The target is GrdX protein from a Bacillota bacterium, and the binder is an 85-residue minibinder.

Target sequence: MFQVLTNNPKAYNWWLKRENKQVQVVWQEGGFDSVLTAARDLVHLGYRVINHPLSSSIKPNQTPYKTLILAQGTGLDYQSLSVIEAAIAASKKLGVFPGSTQSILEDLQFMDLEMCREIQLQ

Starting binder: HMSEEERKKRDRDKKHMLSMFNDTKEELEKKEKKEKELEEEEDEESEEELAINRIEIKLTKKELELIKKMLRRYGFPEELEKAEQ

This is the structural model for those sequences.
């Protein structure tokens, strides 16, 4: 059982339309940092982070959008905790995305979707 | 034909996209240098790191291509050409 946690409307709609029974799609209100803190809560509930939150070279202050895929596990995954805490710290250090035009925001939504879509869930 | 406000917004967007391009290009170079270093090591930890590193290179290359498409779409092909040099 997987959870797709996202604040990106393009990713949210795309994953919902797939109707994958193994995937729960969860909308997260807020910015990049809100997705990270919600994911940390899930890690404490026993989920594992599937896609590394900072494997993207797009920095937390360069986009407001993030999609994380988590797998339900059986206990606290320390590797997932380590990577999510590092991502939260990096987000705090770099600051909040200052905004952009709507057309660029839509391209950033597309980029985030394309990166999470590369992840094969089997 | 552009107003001052439109020009400022276009300049901000250009700076944003070029910053993303340059940062991503630097990350790719770092990951490729790390790949070479890991290929010369012979232990099991290096093999695991190499596999992860190669996945990260593939993802970073895709990000770089998407940023290039943004720069072209928004009218900055000359700035992209200079940044690639």
């Amino acid at each position: 059982m997987f959870q797709v946690l996202t604040n990106n409307p393009k990713a949210y709609n795309w994953w919902l339309k797939r109707e994958n029974k193994q995937v729960q799609v969860v909308w997260q209100e807020g910015g990049f940092d809100s997705v990270l803190t919600a994911a940390r809560d899930l890690v404490h509930l026993g989920y594992r982070v599937i896609n590394h939150p900072l494997s993207s070279s797009i920095k937390p202050n360069q986009t407001p959008y993030k999609t994380l895929i988590l797998a339900q596990g059986t206990g606290l995954d320390y590797q997932s905790l380590s990577v999510i805490e590092a991502a939260i710290a990096a987000s705090k250090k770099l600051g909040v995305f200052p905004g952009s035009t709507q057309s660029i925001l839509e391209d950033l939504q597309f980029m985030d979707l394309e990166m999470c879509r590369e992840i094969q869930l089997q | 034909h552009m107003s001052e406000e439109e020009r400022k917004k276009r300049d901000r967007d250009k700076k944003h996209m070029l910053s993303m391009f340059n940062d991503t290009k630097e990350e790719l170079e770092k990951k490729e240098k790390k790949e070479k270093e890991l290929e010369e090591e012979e232990d099991e930890e290096s093999e695991e790191e190499l596999a992860i590193n190669r996945i990260e290179i593939k993802l970073t290359k895709k990000e770089l291509e998407l940023i290039k498409k943004m720069l072209r779409r928004y009218g900055f092909p000359e700035e992209l050409e200079k940044a690639e040099q």

All structures here are predicted, and each effect was computed by comparing how a structure prediction model scored the interfaces; nothing was measured in the laboratory.

The first mutation was T60I, in helix 2 of the binder. As for T60I, the binder was predicted to end up binding better than the parent, here the starting design. T60 had only grazed the target's S57, and I60 did no more. The modelled gains lay nearby: binder K62 and L66 now packed against the target's E114, and H16 against Q62. The added bulk may have helped settle helix 2, but the direct contacts don't explain the gain. T60I was kept and became the parent.

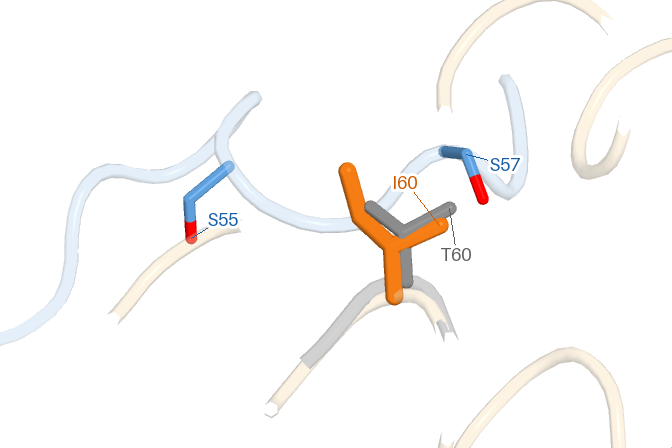
Close-up of T60I near target residues S55 and S57, with the old side chain in gray, the new one in orange and the target in blue. The close-ups each come from a single predicted structure, whose polar contacts are dashed; the discussion ignores those that don't recur across predictions.

Next came Y74M, near the end of helix 2. One would expect the Y74M mutant to bind the target much more weakly than the parent. Y74 had hydrogen-bonded to S103, both its side chain and its backbone, and to D107, while packing on S103, I104 and D107. M74 kept only the packing on I104. The likely reason is that methionine cannot replace the tyrosine hydroxyl's hydrogen bonds. The parent stayed as it was.

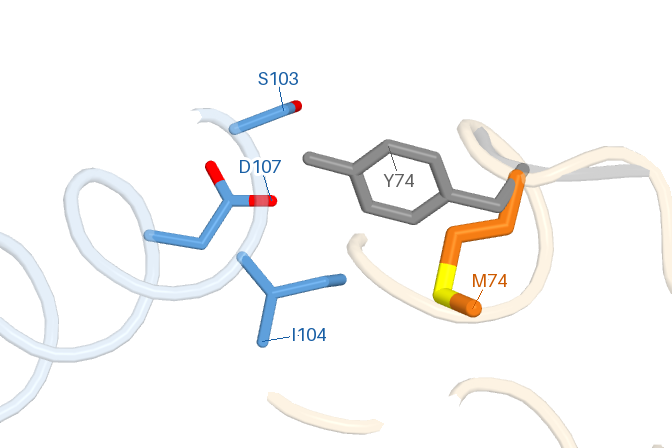
Close-up of Y74M with target residues S103, I104 and D107.

Y74V tested a smaller side chain at the same position. As a result of Y74V, much affinity toward the target was predicted to be lost. V74 made only a marginal contact with I104, and every hydrogen bond from this position disappeared. Binder S19 also lost its hydrogen bond to Q62, as it had in Y74M. Valine is both nonpolar and short, which probably left this polar patch unsatisfied. The mutation was dropped.

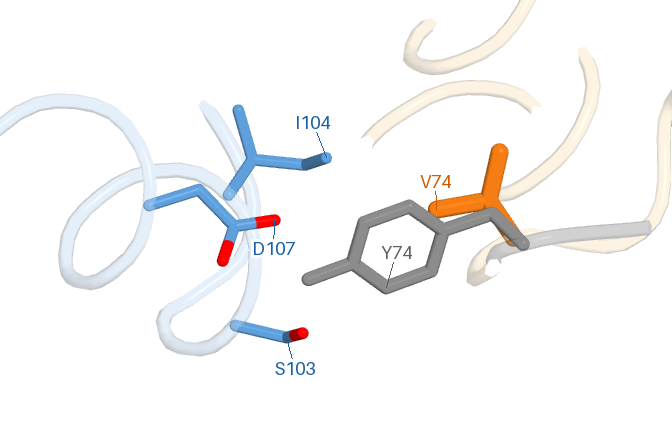
Close-up of Y74V with target residues S103, I104 and D107.

M20H changed the middle of helix 1. Predicted binding of the target after M20H deteriorated. M20 had packed on I58, Q62 and L108, whereas H20 touched only Q62. Its neighbor H16 shifted too, giving up its hydrogen bond to the backbone of Q62 and its packing on F97 for a contact with P98. Histidine is more polar than methionine and probably suits the greasy I58 and L108 less well. The parent was retained.

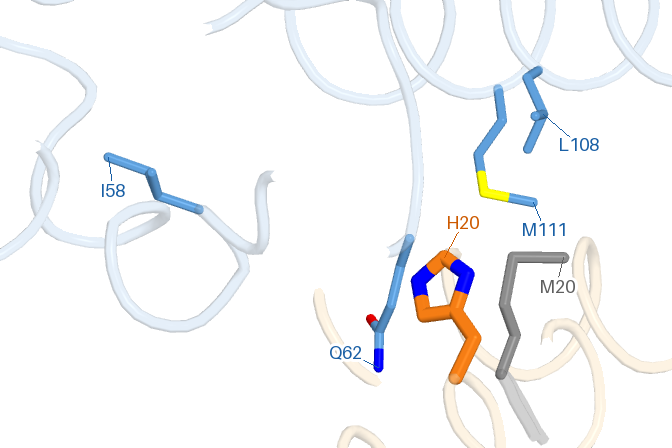
Close-up of M20H with target residues I58, Q62, L108 and M111.

K62M was a helix 2 mutation facing the acidic end of the target's site. Relative to the parent, binding was predicted to deteriorate. K62 had packed on E114 and formed a salt bridge with it; M62 packed on M115 and E118 instead. Methionine found hydrophobic company but carries no charge, so the loss of the ion pair beside two glutamates is the probable cost. K62 stayed.

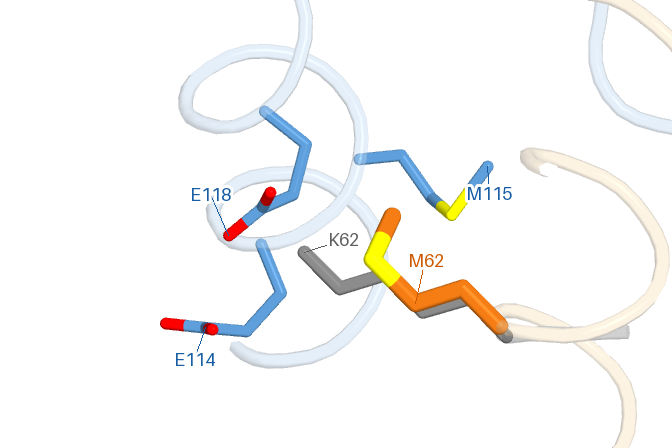
Close-up of K62M with target residues E114, M115 and E118.

M70H followed, one turn before Y74. As for M70H, the binder was predicted to end up binding far worse. M70 had packed on D107, but the model could not place H70 with any confidence. With no reliable pose there is no contact-level explanation, though exchanging a flexible, nonpolar side chain for a polar ring may have disturbed the packing. The parent was unchanged.

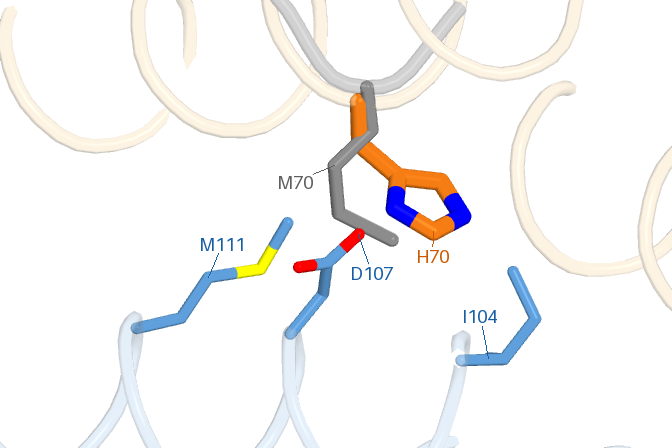
Close-up of M70H with target residues I104, D107 and M111.

Y74E returned to position 74 with an acidic side chain. One would expect the Y74E mutant to bind the target more weakly than the parent. E74 kept a hydrogen bond to S103 and packing on I104, but it lost the hydrogen bond to D107 and set a negative charge close to that aspartate. Repulsion between like charges is a plausible reason. The predicted loss was smaller than for Y74M or Y74V, perhaps because some polar contact survived. Y74 was kept.

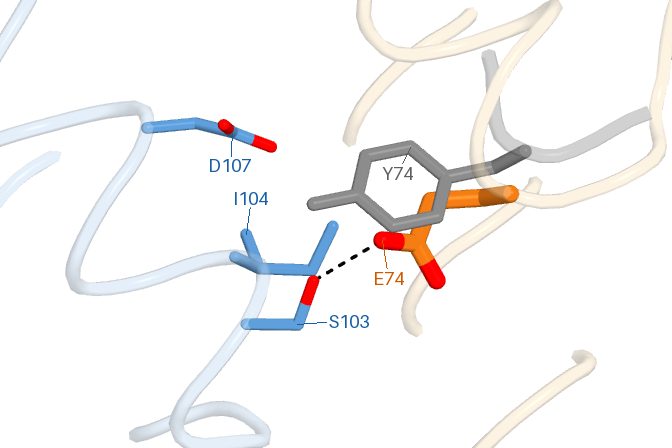
Close-up of Y74E with target residues S103, I104 and D107.

D13L altered the first half of helix 1. As a result of D13L, much affinity was predicted to be lost. D13 had hydrogen-bonded to S100 while packing on I104. L13 kept the I104 contact and lost the hydrogen bond. Elsewhere, M20 and M70 gained packing on M111, which evidently did not compensate. Leucine has no polar group to offer S100, and that is the simplest reading. The mutation was not carried forward.

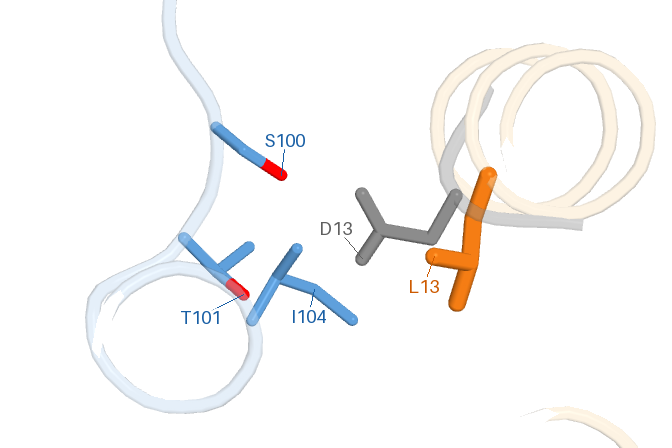
Close-up of D13L with target residues S100, T101 and I104.

E27N sat toward the far end of the helix 1 contact surface. Predicted binding of the target after E27N improved. E27 had merely packed on S57; N27 kept that packing and added a hydrogen bond to the same serine. Asparagine is shorter than glutamate, uncharged and still polar, which probably fits a small hydroxyl-bearing residue better. E27N was kept, so the parent now carried both T60I and E27N.

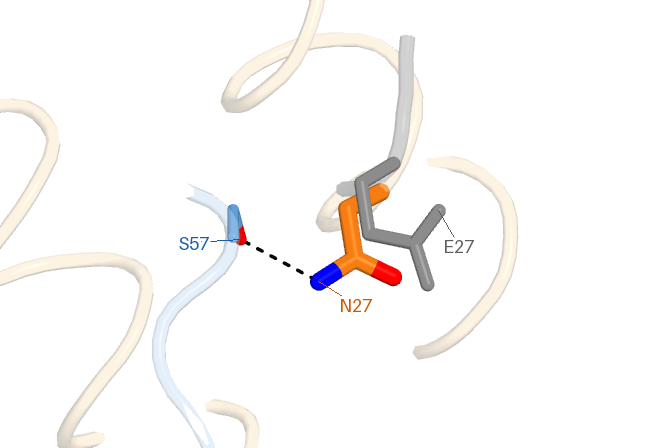
Close-up of E27N with target residue S57.

I52F was made near the start of helix 2. Relative to the parent, predicted binding persisted essentially unchanged. I52 had no steady contact with the target, and F52 only brushed the target's own H52. An aromatic ring can stack or pack, but so slight a touch probably contributes little. The parent was not replaced.

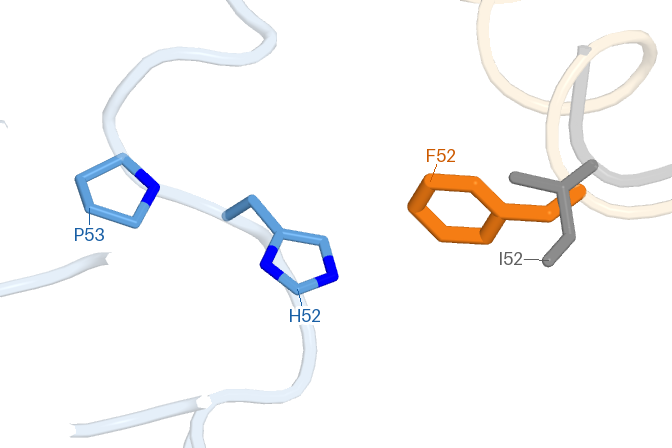
Close-up of I52F with target residues H52 and P53.

E63W placed a large aromatic side chain in helix 2. As for E63W, the binder was predicted to end up binding worse. E63 had hydrogen-bonded to S56 and S57, including the backbone of S57, and packed on both serines, I58 and M115. W63 packed on I58, M111 and M115 but made no hydrogen bonds. Some contacts were gained nearby, such as I60 on S56, and others lost, such as M20 on I58. Tryptophan's extra surface probably did not repay the lost polar contacts with the serines. E63 remained.

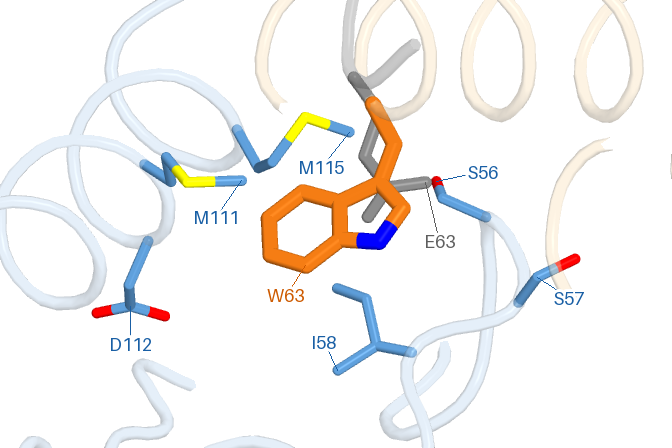
Close-up of E63W with target residues S56, S57, I58, M111, D112 and M115.

M70R brought a long, positively charged side chain to position 70. One would expect the M70R mutant to bind the target far more weakly than the parent. On charge alone, arginine might have paired with D107, which M70 packed against, yet the model gave R70 no trustworthy placement. The contacts therefore leave the loss unexplained; like histidine before it, arginine gives up methionine's nonpolar character. M70 stayed in the parent.

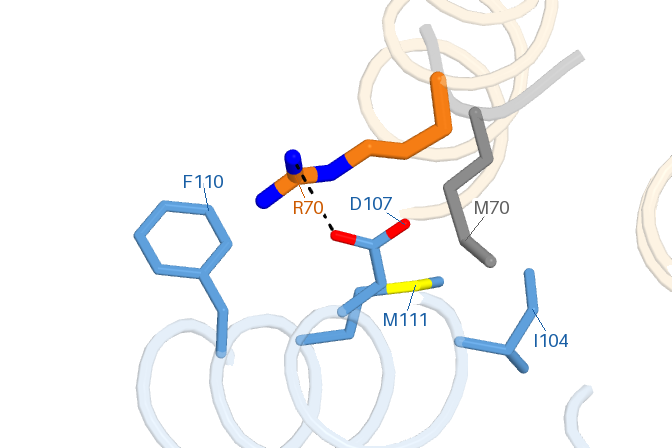
Close-up of M70R with target residues I104, D107, F110 and M111.

E63F tried a smaller aromatic at position 63. As a result of E63F, much affinity toward the target was predicted to be lost. F63 packed on S57, I58, M111 and M115, but all the hydrogen bonds to S56 and S57 were gone. M20 again lost I58, and N27 lost its packing on S57. As with tryptophan, hydrophobic contact probably could not stand in for glutamate's polar ones. The mutation was dropped.

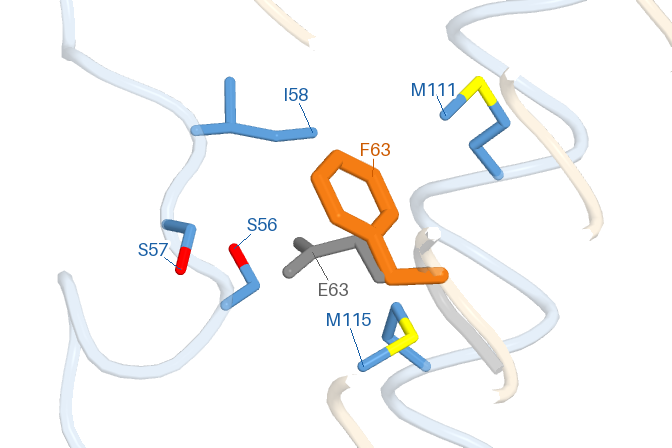
Close-up of E63F with target residues S56, S57, I58, M111 and M115.

L64I was a conservative mutation in helix 2. Predicted binding of the target after L64I remained comparable. Neither L64 nor I64 had a steady contact with the target, and the two side chains are similar in size and equally nonpolar, so little change is unsurprising. The parent stood.

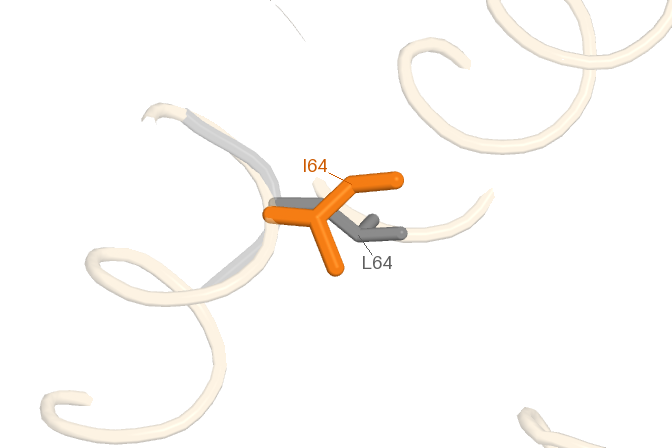
Close-up of L64I, with no target residue close enough to be drawn.

I52M revisited position 52 with a flexible side chain. Relative to the parent, binding was again predicted to persist about unchanged. M52 made no steady contact with the target, just as I52 had not. This position probably lies too far out for the swap of one nonpolar side chain for another to matter. The parent was kept.

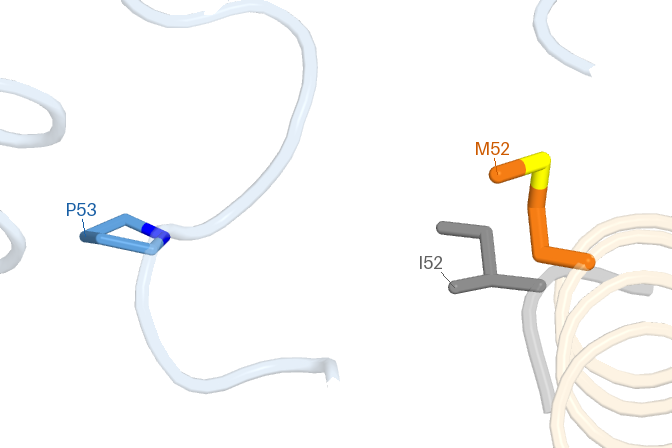
Close-up of I52M with target residue P53.

R73L removed a positive charge next to Y74. As for R73L, the binder was predicted to end up binding far worse. R73 had formed a salt bridge with D107, which L73 barely reached. Y74 also lost its packing on D107, and E63 a hydrogen bond to S57. Leucine cannot pair with an aspartate, and the missing charge is the likeliest root of the loss. R73 was retained.

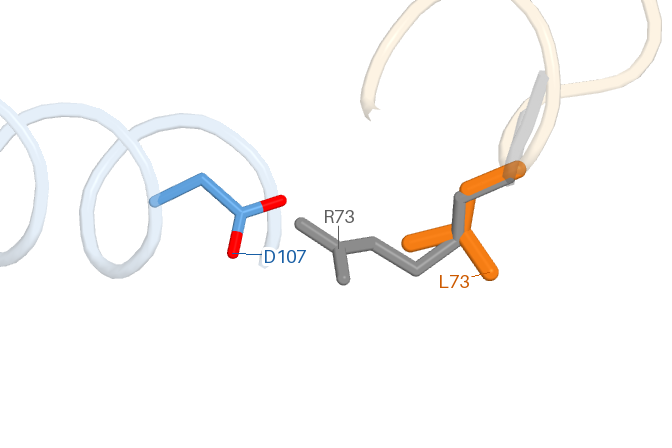
Close-up of R73L with target residue D107.

L66V trimmed a nonpolar side chain in helix 2. One would expect the L66V mutant to bind the target about as tightly as the parent. V66 still packed on F110 and M111 but let go of E114. K62 lost its salt bridge with E114 in this model, while E63 gained packing on M111. Enough nonpolar contact probably remained, though the contacts do not show why losing the salt bridge cost so little. The parent was left unchanged.

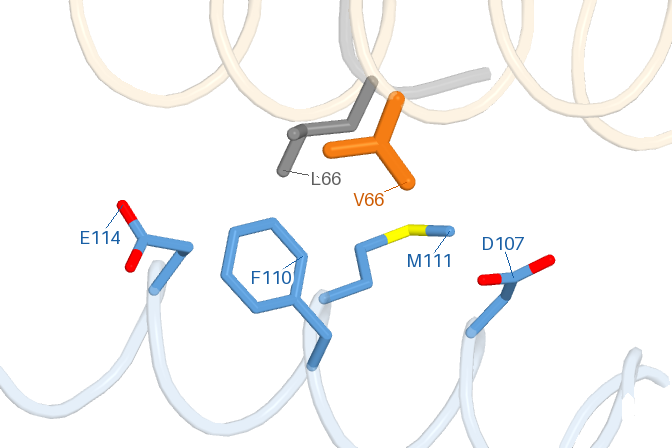
Close-up of L66V with target residues D107, F110, M111 and E114.

The overall best was therefore the parent with T60I and E27N, predicted to bind far better than the starting design.

Final binder: HMSEEERKKRDRDKKHMLSMFNDTKENLEKKEKKEKELEEEEDEESEEELAINRIEIKLIKKELELIKKMLRRYGFPEELEKAEQ

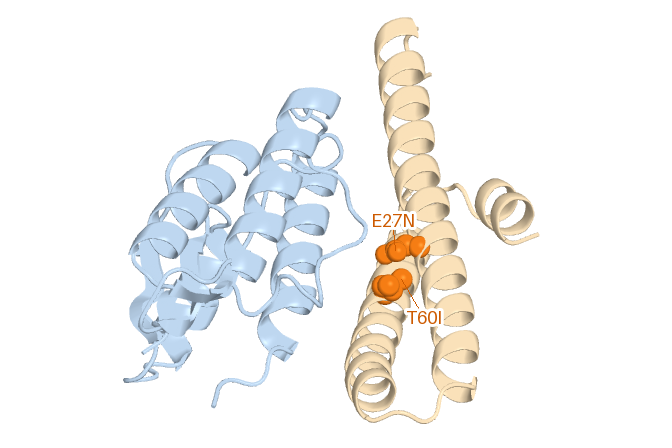
The whole final complex, with the target in pale blue, the binder in pale orange and the side chains that differ from the start as orange spheres.

For this target, the predictions favor a binder that answers its polar and acidic residues in kind and saves nonpolar side chains for the greasy patches between them. Around S103 and D107, position 74 wants tyrosine, which hydrogen-bonds and packs at once; nonpolar replacements fared worst there, and a negative charge was also unfavorable. Position 73 wants a positive charge for D107. Position 62 favors lysine facing E114 and E118, although the L66V result leaves the worth of its salt bridge with E114 in doubt.

The serines call for small-scale polar matching: aspartate at 13 for S100, glutamate at 63 for S56 and S57, and asparagine at 27 for S57. Large aromatics at 63 and leucine at 13 are best avoided. Methionine suits position 20, against I58 and L108, and position 70, where neither histidine nor arginine was tolerated for reasons the models leave unclear. Position 66 needs a nonpolar side chain but accepts leucine or valine. Isoleucine at 60 is favored, without a clear contact to credit. Positions 52 and 64 appear to matter little, at least among nonpolar residues. H16, S19 and D23 also make polar contacts in the final model, but they were never varied, so their importance remains untested.